User: I have an archaeal TATA-box-binding protein as the target and an 80-residue minibinder. How does the binder sit?

Target: MGLINEDINVQNIVVTEQLNNPIDVNALGKFEKKGFKYNKEKFPGVFFHDSIDKKITFIIFKTGKIVCTGAKSMRAVNSALTRLIKILNKLGFKVKQKKELKIRNLVVTSYIKKIPRMFELAAMLDNIEYNPEVFPGIIYREKNKEYSAAILIFKTGRIVCAGIKNIDIAKRAISDFQKKIILNKNKDTNSQSLASQDFF

Starting binder: MRRRVSAELLQYLLASVMALSDLDEEERERWLRSAVRDVREEVGDRRIARQIIFILERAFRSAENENEIGLLNARLLEYQ

Folding the sequences together gives this model.
Amino acid sequence: MGLINEDINVQNIVVTEQLNNPIDVNALGKFEKKGFKYNKEKFPGVFFHDSIDKKITFIIFKTGKIVCTGAKSMRAVNSALTRLIKILNKLGFKVKQKKELKIRNLVVTSYIKKIPRMFELAAMLDNIEYNPEVFPGIIYREKNKEYSAAILIFKTGRIVCAGIKNIDIAKRAISDFQKKIILNKNKDTNSQSLASQDFF
Amino acid sequence: MRRRVSAELLQYLLASVMALSDLDEEERERWLRSAVRDVREEVGDRRIARQIIFILERAFRSAENENEIGLLNARLLEYQ
């Protein structure tokens, strides 16, 4: 039993993996025409965009650590990693995944119908940051026994959940937030009915 | 068109922010200077550039805080 969410979408999965061996990033960076971009004066890792899922970006460190970002599913992560390993071996780098995948971030989005005005919503919540000149959304931080999450809320009703590494827990965090808004909305209605409007 | 941030710059920022914990302090300083310069040069909308630079500066200060970095990565995604 719980609130029914209209749409819950995974927007980004960030994963790290470890190769079995260090990799010569200076040598790898010479394969610029193959898509490997390396400028050690800007960043100590080699950047590579997946050829099939072009939103997927890899960073490859000399230690053999790989950061994978931009995927919207674990299937996409695994497919892109397989392609990367194949390319690295074709170029002579003799590497394998250690299969030590760790999810580092999961960004999930949903939508709230009939969201309160942003200033009213900001007044309902604790642990918030709202400065529309710096960022157009409310940043709400939730920490409880089960999870720690950040929720971005926009005046359009769009919500973004981050800081959770499990999709089912992320769905629960969104549901809990929706319930909190409904409950506080009801409290504000009762408070308004009790408030005096007499200025005489 | 509707986005004022090129896909290439945004993908770089999204990825590099998630990797800051793998950098030492000097490497993070170099990243911050370079990334802020790239945003100033490539993002034409001054308000959006300022918003992104604020995120990058917070990411620099919070590089070892995995939850904060994840949030800042999510904030950057809103500029797609």
């Amino acid at each position: 039993m719980g609130l029914i969410n209209e749409d819950i979408n995974v927007q980004n999965i960030v994963v790290t993996e470890q190769l079995n061996n260090p990799i010569d990033v200076n040598a790898l960076g010479k394969f610029e025409k193959k898509g490997f971009k390396y400028n050690k004066e800007k960043f100590p890792g080699v950047f590579f965009h997946d050829s099939i899922d072009k939103k997927i970006t890899f960073i490859i460190f000399k230690t053999g650590k790989i950061v994978c970002t931009g995927a919207k599913s674990m299937r996409a992560v695994n497919s892109a990693l397989t392609r990367l390993i194949k390319i690295l071996n074709k170029l002579g780098f003799k590497v394998k995944q250690k299969k030590e995948l760790k999810i580092r971030n999961l960004v999930v989005t949903s939508y709230i119908k009939k969201i309160p005005r942003m200033f009213e919503l900001a007044a309902m919540l604790d642990n918030i940051e709202y400065n529309p000149e710096v960022f157009p959304g409310i940043i709400y931080r939730e920490k409880n026994k089960e999870y720690s999450a950040a929720i971005l809320i926009f005046k359009t009703g769009r919500i973004v959940c981050a800081g959770i590494k499990n999709i089912d827990i992320a769905k629960r965090a969104i549901s809990d937030f929706q319930k909190k808004i409904i409950l506080n909305k009801n409290k504000d209605t009762n408070s308004q009915s009790l408030a005096s409007q007499d200025f005489f | 068109m509707r986005r004022r941030v090129s896909a290439e710059l945004l993908q770089y920022l999204l990825a590099s922010v998630m990797a800051l914990s793998d950098l030492d302090e000097e490497e993070r300083e170099r990243w911050l200077r370079s990334a802020v310069r790239d945003v100033r040069e490539e993002v034409g909308d001054r308000r959006i550039a300022r918003q992104i630079i604020f995120i990058l500066e917070r990411a620099f200060r919070s590089a070892e805080n995995e939850n904060e970095i994840g949030l800042l990565n999510a904030r950057l995604l809103e500029y797609q």

Reply: Binder helix 1 lies against the target's Phe43, Phe47, Ile59 and Phe61, while helix 4 covers its Val107, Ile139, Leu152 and Phe154. Helices 2 and 3 add contacts with target loops. All structures and effects here come from a prediction model, with no binding measured.

User: What if binder Ala74, touching target Val107, goes to Lys, and Tyr79, grazing target Phe135, to Gln?

Reply: Predicted affinity is lower. Lys74 meets target Phe154 instead, Gln79 has no lasting contact, and the binder shifts. Lysine may be too long here, though neither change is tested alone.

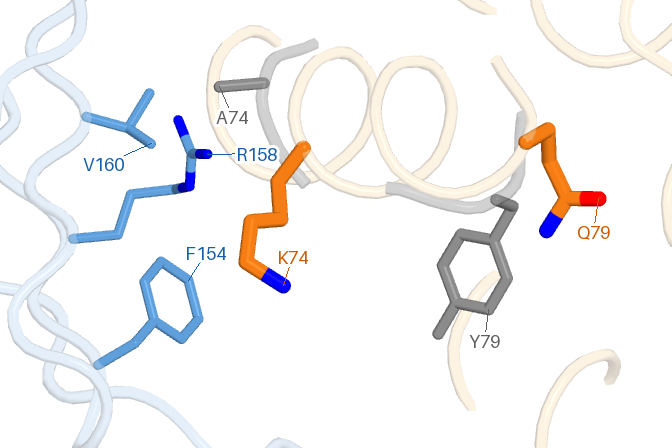
Ala74 to Lys and Tyr79 to Gln near target Phe154, Arg158 and Val160, with the old binder overlaid on the new pose (old side chains gray, new orange, target blue). The close-ups each come from a single predicted structure, whose polar contacts are dashed; only those that persist from model to model count as bonds in the text.

User: How about Leu23 to Met, Ser34 to Ala and Arg58 to Lys? Leu23 touches the target's Phe43, Pro44 and Phe61, Ser34 its Lys42, and Arg58 pairs with its Glu129.

Reply: This is a poorer predicted binder. Ala34 keeps its contact, but Met23 loses Phe61, and Lys58 drops the salt bridge while staying near the target's positive Arg141. Either loss could contribute.

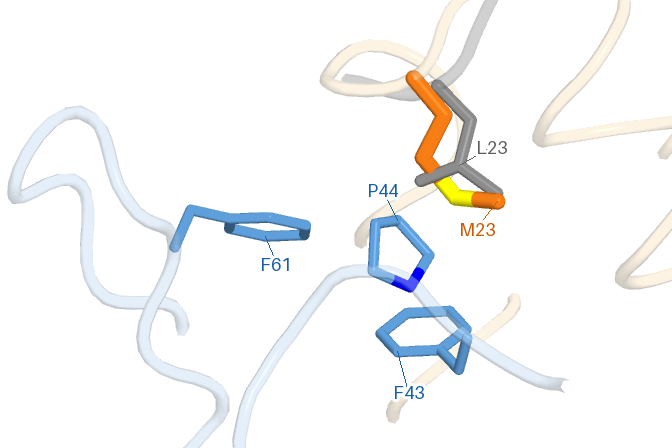
Leu23 to Met beside target Phe43, Pro44 and Phe61.

User: Suppose Leu23 to Met comes with Phe54 to Val and Leu71 to Met. Phe54 rests on the target's Val134, and Leu71 on its Ile139, Ala150 and Leu152.

Reply: Predicted affinity decreases. Val54 still reaches Val134, but Met23 again misses Phe61 and Met71 misses Leu152. Branched leucine may fill these hydrophobic patches better than flexible methionine.

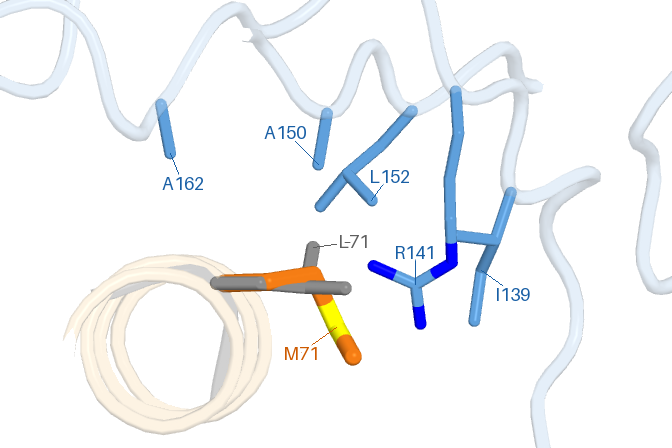
Leu71 to Met among target Ile139, Ala150 and Leu152.

User: And Asn73 to Phe with Glu78 to Gln? Asn73 hydrogen-bonds to the target's Asn12 and Asn105; Glu78 touches its Phe154 and pairs with its Arg158.

Reply: Predicted affinity is higher, and this variant becomes the baseline. Phe73 lies against the target's Asn12, Val14 and Val107, and Gln78 against its Leu152 and Phe154. Covering nonpolar strand surface plausibly outweighs the lost polar bonds, though the credit cannot be divided.

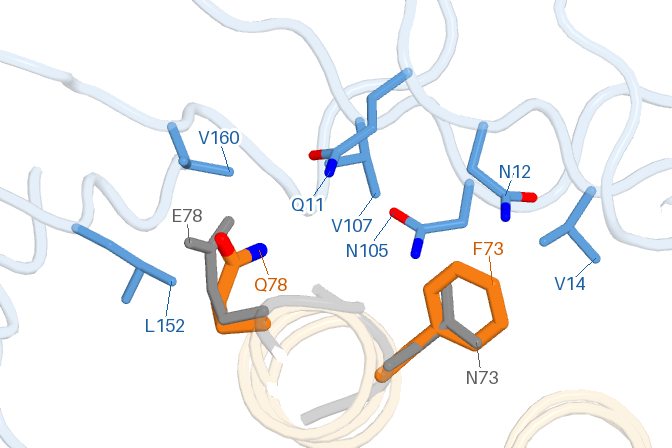
Asn73 to Phe and Glu78 to Gln near target Asn12, Val14, Val107 and Leu152.

User: What does Ala74 to Gly do to the contact with target Val107?

Reply: The change is predicted to be harmful. Gly74 loses Val107 and only brushes target Leu152. Alanine's methyl probably fills a small space, and glycine also tends to destabilize helices.

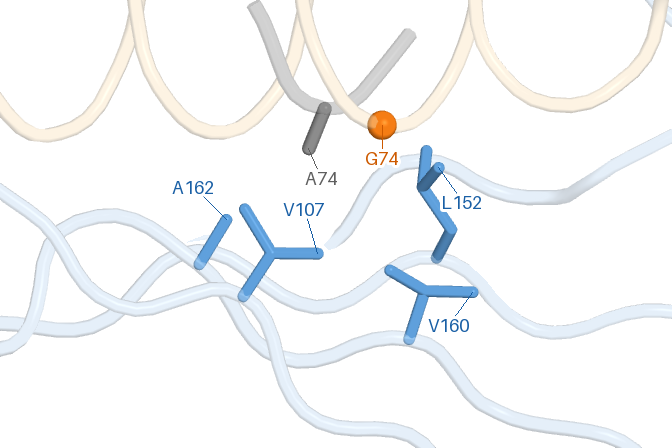
Ala74 to Gly near target Val107 and Leu152.

User: Consider Trp31 to Gln, Glu68 to Tyr and Leu77 to Gln. Trp31 touches the target's Phe43, Glu68 pairs with its Arg141, and Leu77 meets its Gln11, Asn12 and Val107.

Reply: Predicted affinity is far lower. The model cannot place this binder reliably, so there are no new contacts to interpret. Removing two hydrophobic side chains and a salt bridge together may be too much.

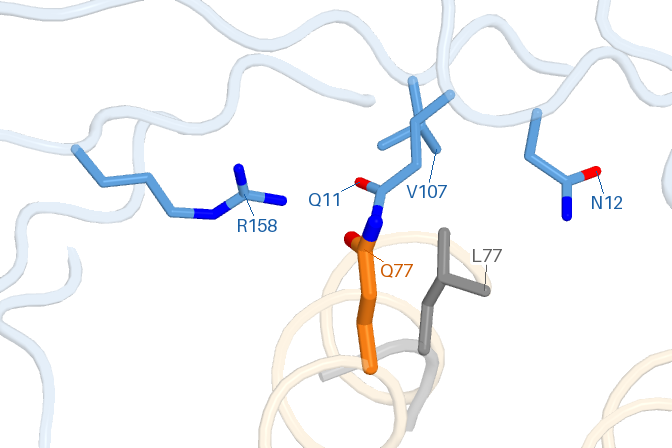
Leu77 to Gln near target Gln11, Asn12 and Val107, with the variant overlaid on the earlier pose.

User: What about Ala15 to Asn, Leu23 to Glu and Arg58 to Gln? Ala15 sits on the target's Thr57 and Ile59, Leu23 on its Phe43, Pro44 and Phe61, and Arg58 pairs with its Glu129.

Reply: That is a much poorer predicted binder. Asn15 hydrogen-bonds to target Thr69 but loses Ile59, Glu23 pairs with target Lys65 but leaves Phe43 and Pro44, and Gln58 disengages. The new polar bonds apparently cannot replace the hydrophobic contacts.

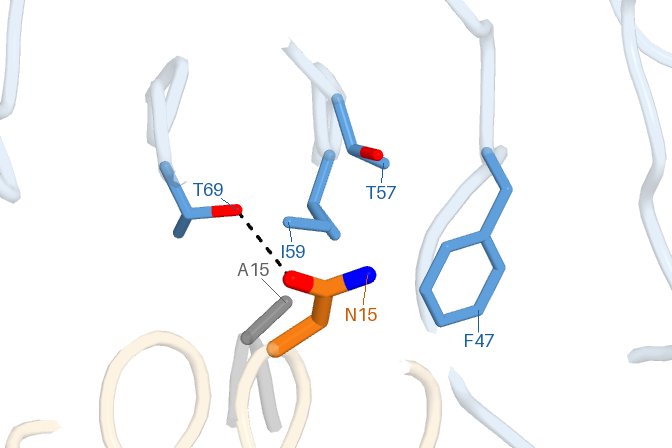
Ala15 to Asn near target Thr57, Ile59 and Thr69.

User: Take Asp38 to Glu and Glu57 to Arg. Asp38 pairs with target Lys42, while Glu57 has no regular partner on the target.

Reply: Predicted affinity decreases. Glu38 keeps the salt bridge and Arg57 finds no partner either, so the contacts leave this unexplained.

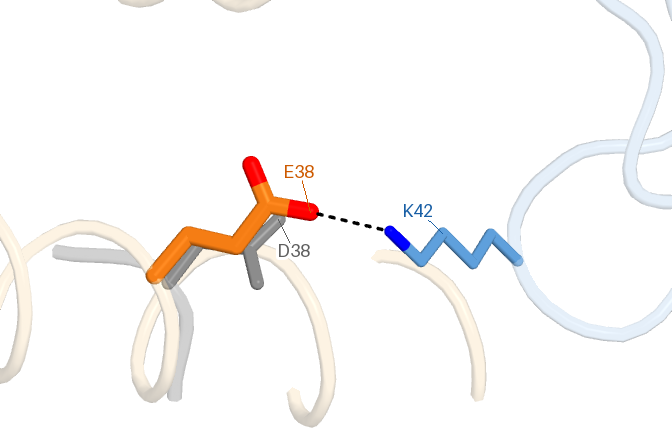
Asp38 to Glu beside target Lys42.

User: And Gln11 to Tyr, Ala15 to Met and Arg58 to Tyr? Gln11 touches the target's His49 and hydrogen-bonds to its backbone at Lys54 and Lys55. Ala15 meets its Thr57 and Ile59, and Arg58 its Glu129.

Reply: The combination is predicted to be very harmful. Tyr11 loses the hydrogen bonds, Tyr58 disengages, and Met15 extends to the target's Phe47, Phe58 and Thr69. More contact need not mean better fit: methionine may crowd a space suited to alanine.

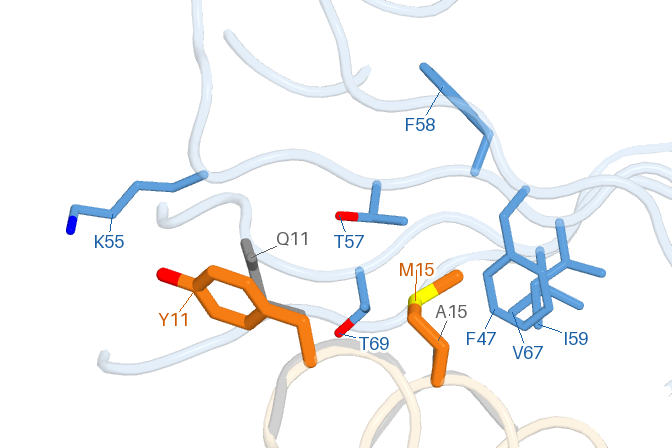
Ala15 to Met and Gln11 to Tyr near target Phe47, Lys55, Thr57 and Ile59.

User: Arg4 lies in a binder loop with no stable target contact. What about Arg4 to Pro?

Reply: It is predicted to be harmless. Pro4 also stays off the target, and a loop can often accommodate proline.

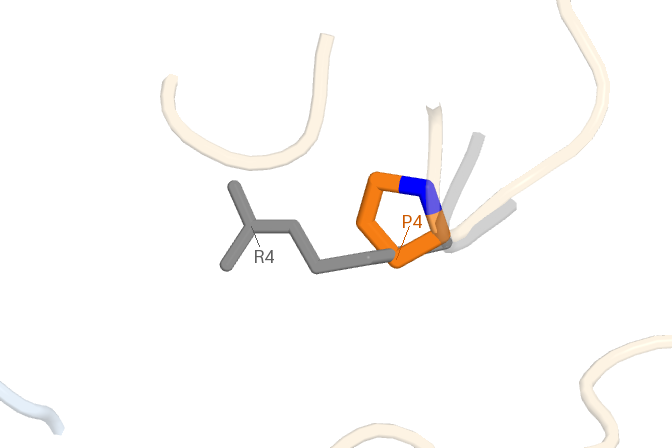
Arg4 to Pro, with no target residue close enough to draw.

User: What if Gln11 to Tyr comes with Ser34 to Ala? Gln11 contacts the target's His49 and nearby backbone, and Ser34 its Lys42.

Reply: Predicted affinity is about the same. Tyr11 rests against the target's His49 and Lys55, perhaps offsetting the lost hydrogen bonds, and Ala34 keeps Lys42. This suggests that other changes drive the earlier losses involving these two.

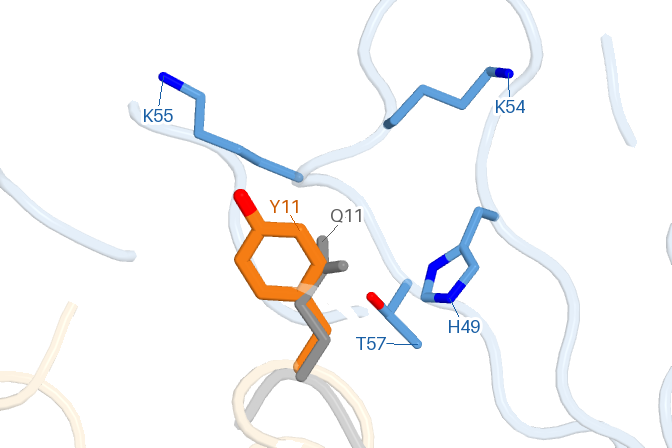
Gln11 to Tyr near target His49, Lys54 and Lys55.

User: How about Met18 to Glu and Arg58 to Gln? Met18 touches the target's Val14 and Thr69, and Arg58 pairs with its Glu129.

Reply: Predicted affinity holds roughly steady. Glu18 keeps both contacts and hydrogen-bonds to target Asn105, while Gln58 loses the salt bridge. That bridge seems dispensable, unless Glu18 compensates.

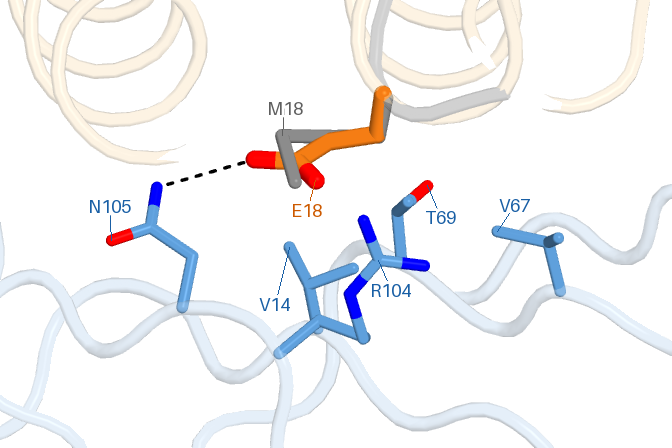
Met18 to Glu near target Val14, Thr69 and Asn105.

User: And Tyr12 to Thr with Arg37 to Leu? Tyr12 touches target Phe47, and Arg37 sits near the similarly charged target Lys42.

Reply: The pair is predicted to be neutral. Thr12 still reaches Phe47, so a ring seems unnecessary. Leu37 removes the repulsion, but binder Asp38 loses its bridge to Lys42, possibly cancelling any benefit.

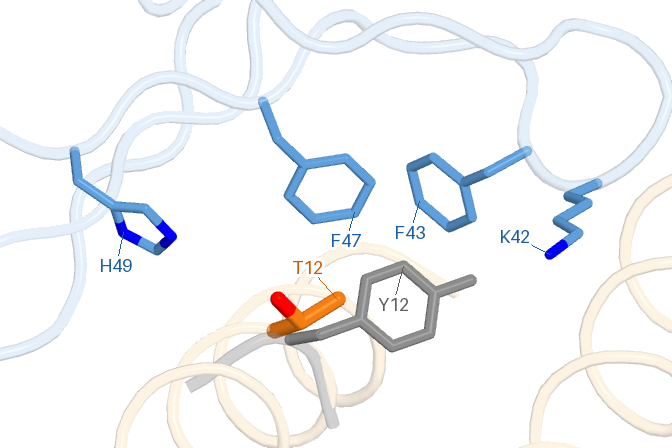
Tyr12 to Thr near target Phe43 and Phe47.

User: Consider Asp38 to Glu, Phe54 to His and Arg75 to Gln. Asp38 pairs with the target's Lys42, Phe54 touches its Val134, and Arg75 its Phe135, Ile139 and Leu152.

Reply: This is a better predicted binder and the new baseline. Glu38 and His54 keep their partners, and Gln75 retains Phe135 and Leu152. Removing a positive charge from that hydrophobic patch may help, but no change is isolated.

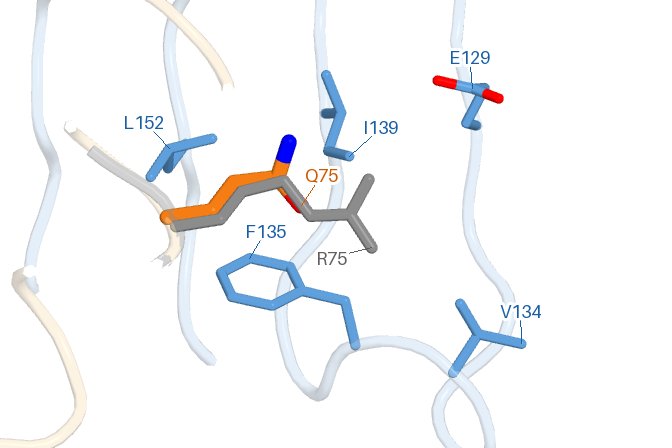
Arg75 to Gln near target Phe135, Ile139 and Leu152.

User: Binder Ala19 touches target Phe61. What does Ala19 to Gly do?

Reply: Predicted affinity hardly moves. Gly19 only skims the target's Phe43, Ile59 and Phe61, while binder Ala15 gains target Phe47. This methyl appears less important than Ala74's.

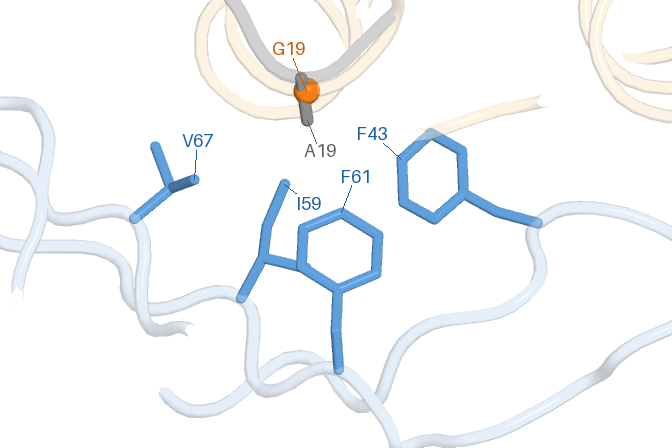
Ala19 to Gly near target Phe43, Ile59 and Phe61.

User: And Glu66 to Trp, where the glutamate pairs with the target's Arg104 and Lys165?

Reply: Predicted affinity is lower. Trp66 leans on Arg104 but cannot form the salt bridges. This positive patch likely prefers an acid.

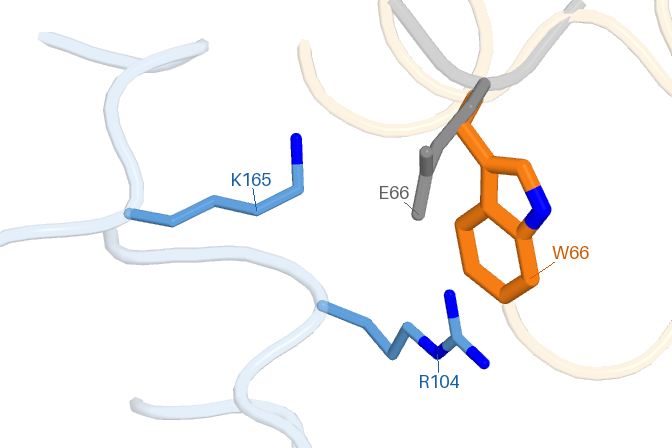
Glu66 to Trp beside target Arg104 and Lys165.

User: What about Asp22 to Glu? Asp22 touches the target's Phe61 and pairs with its Lys65.

Reply: Predicted affinity increases, so Glu22 joins the baseline. Its partners are unchanged, so the contacts offer no clear reason. The extra methylene may ease the salt bridge geometry, and glutamate generally suits helices better.

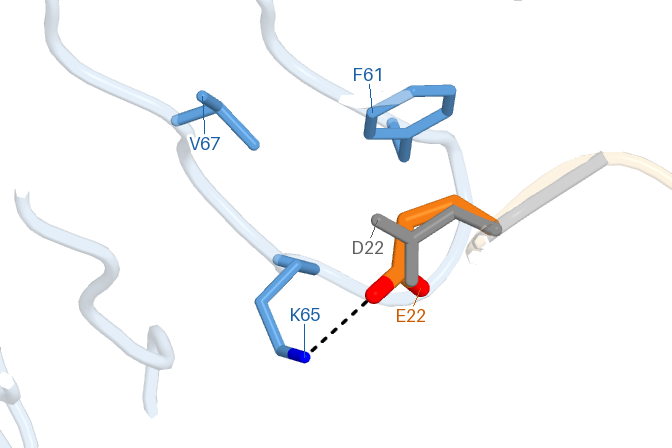
Asp22 to Glu near target Phe61 and Lys65.

User: And Gln75 to Trp, where the glutamine touches the target's Phe135 and Leu152?

Reply: Predicted affinity decreases sharply. Trp75 meets the target's Val134, Phe135 and Ile139 but leaves Leu152, and binder Tyr79 loses Phe135. The rigid ring may be too bulky where flexible arginine and glutamine fit.

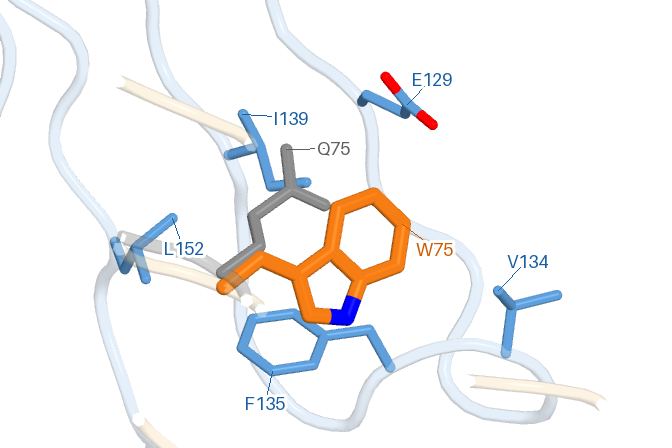
Gln75 to Trp near target Val134, Phe135, Ile139 and Leu152.

User: Which design is best overall?

Reply: The baseline carrying Glu22, Glu38, His54, Phe73, Gln75 and Gln78. It is a far better predicted binder than the start, with a confidently modelled interface.

Final binder: MRRRVSAELLQYLLASVMALSELDEEERERWLRSAVREVREEVGDRRIARQIIHILERAFRSAENENEIGLLFAQLLQYQ

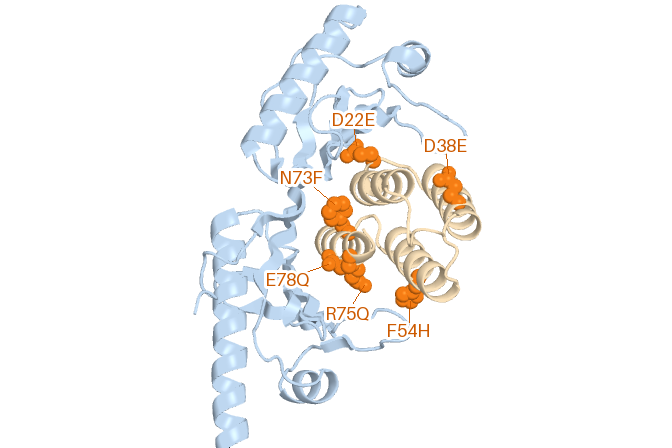
The final complex, with the target pale blue, the binder pale orange and the changed side chains as orange spheres.

User: What does this target want from a binder?

Reply: The predictions favor close hydrophobic fit along binder helices 1 and 4, with acids facing the target's positive residues. Single changes support Ala74 against target Val107, an acid at 66 for target Arg104 and Lys165, and glutamate over aspartate at 22 for target Lys65.

Combined changes give less certain support to a small Ala15, leucines at 23 and 71, an aromatic Phe73, and neutral glutamines at 75 and 78. Trp31, Glu68 and Leu77 are worth keeping, since the pose becomes uncertain when all are replaced. Binder positions 4, 11, 12, 18, 19, 34 and 37 tolerate the substitutions tried.

The predictions argue against tryptophan at 66 or 75 and glycine at 74, and more tentatively against larger residues at 15 or 74 and charge at 23.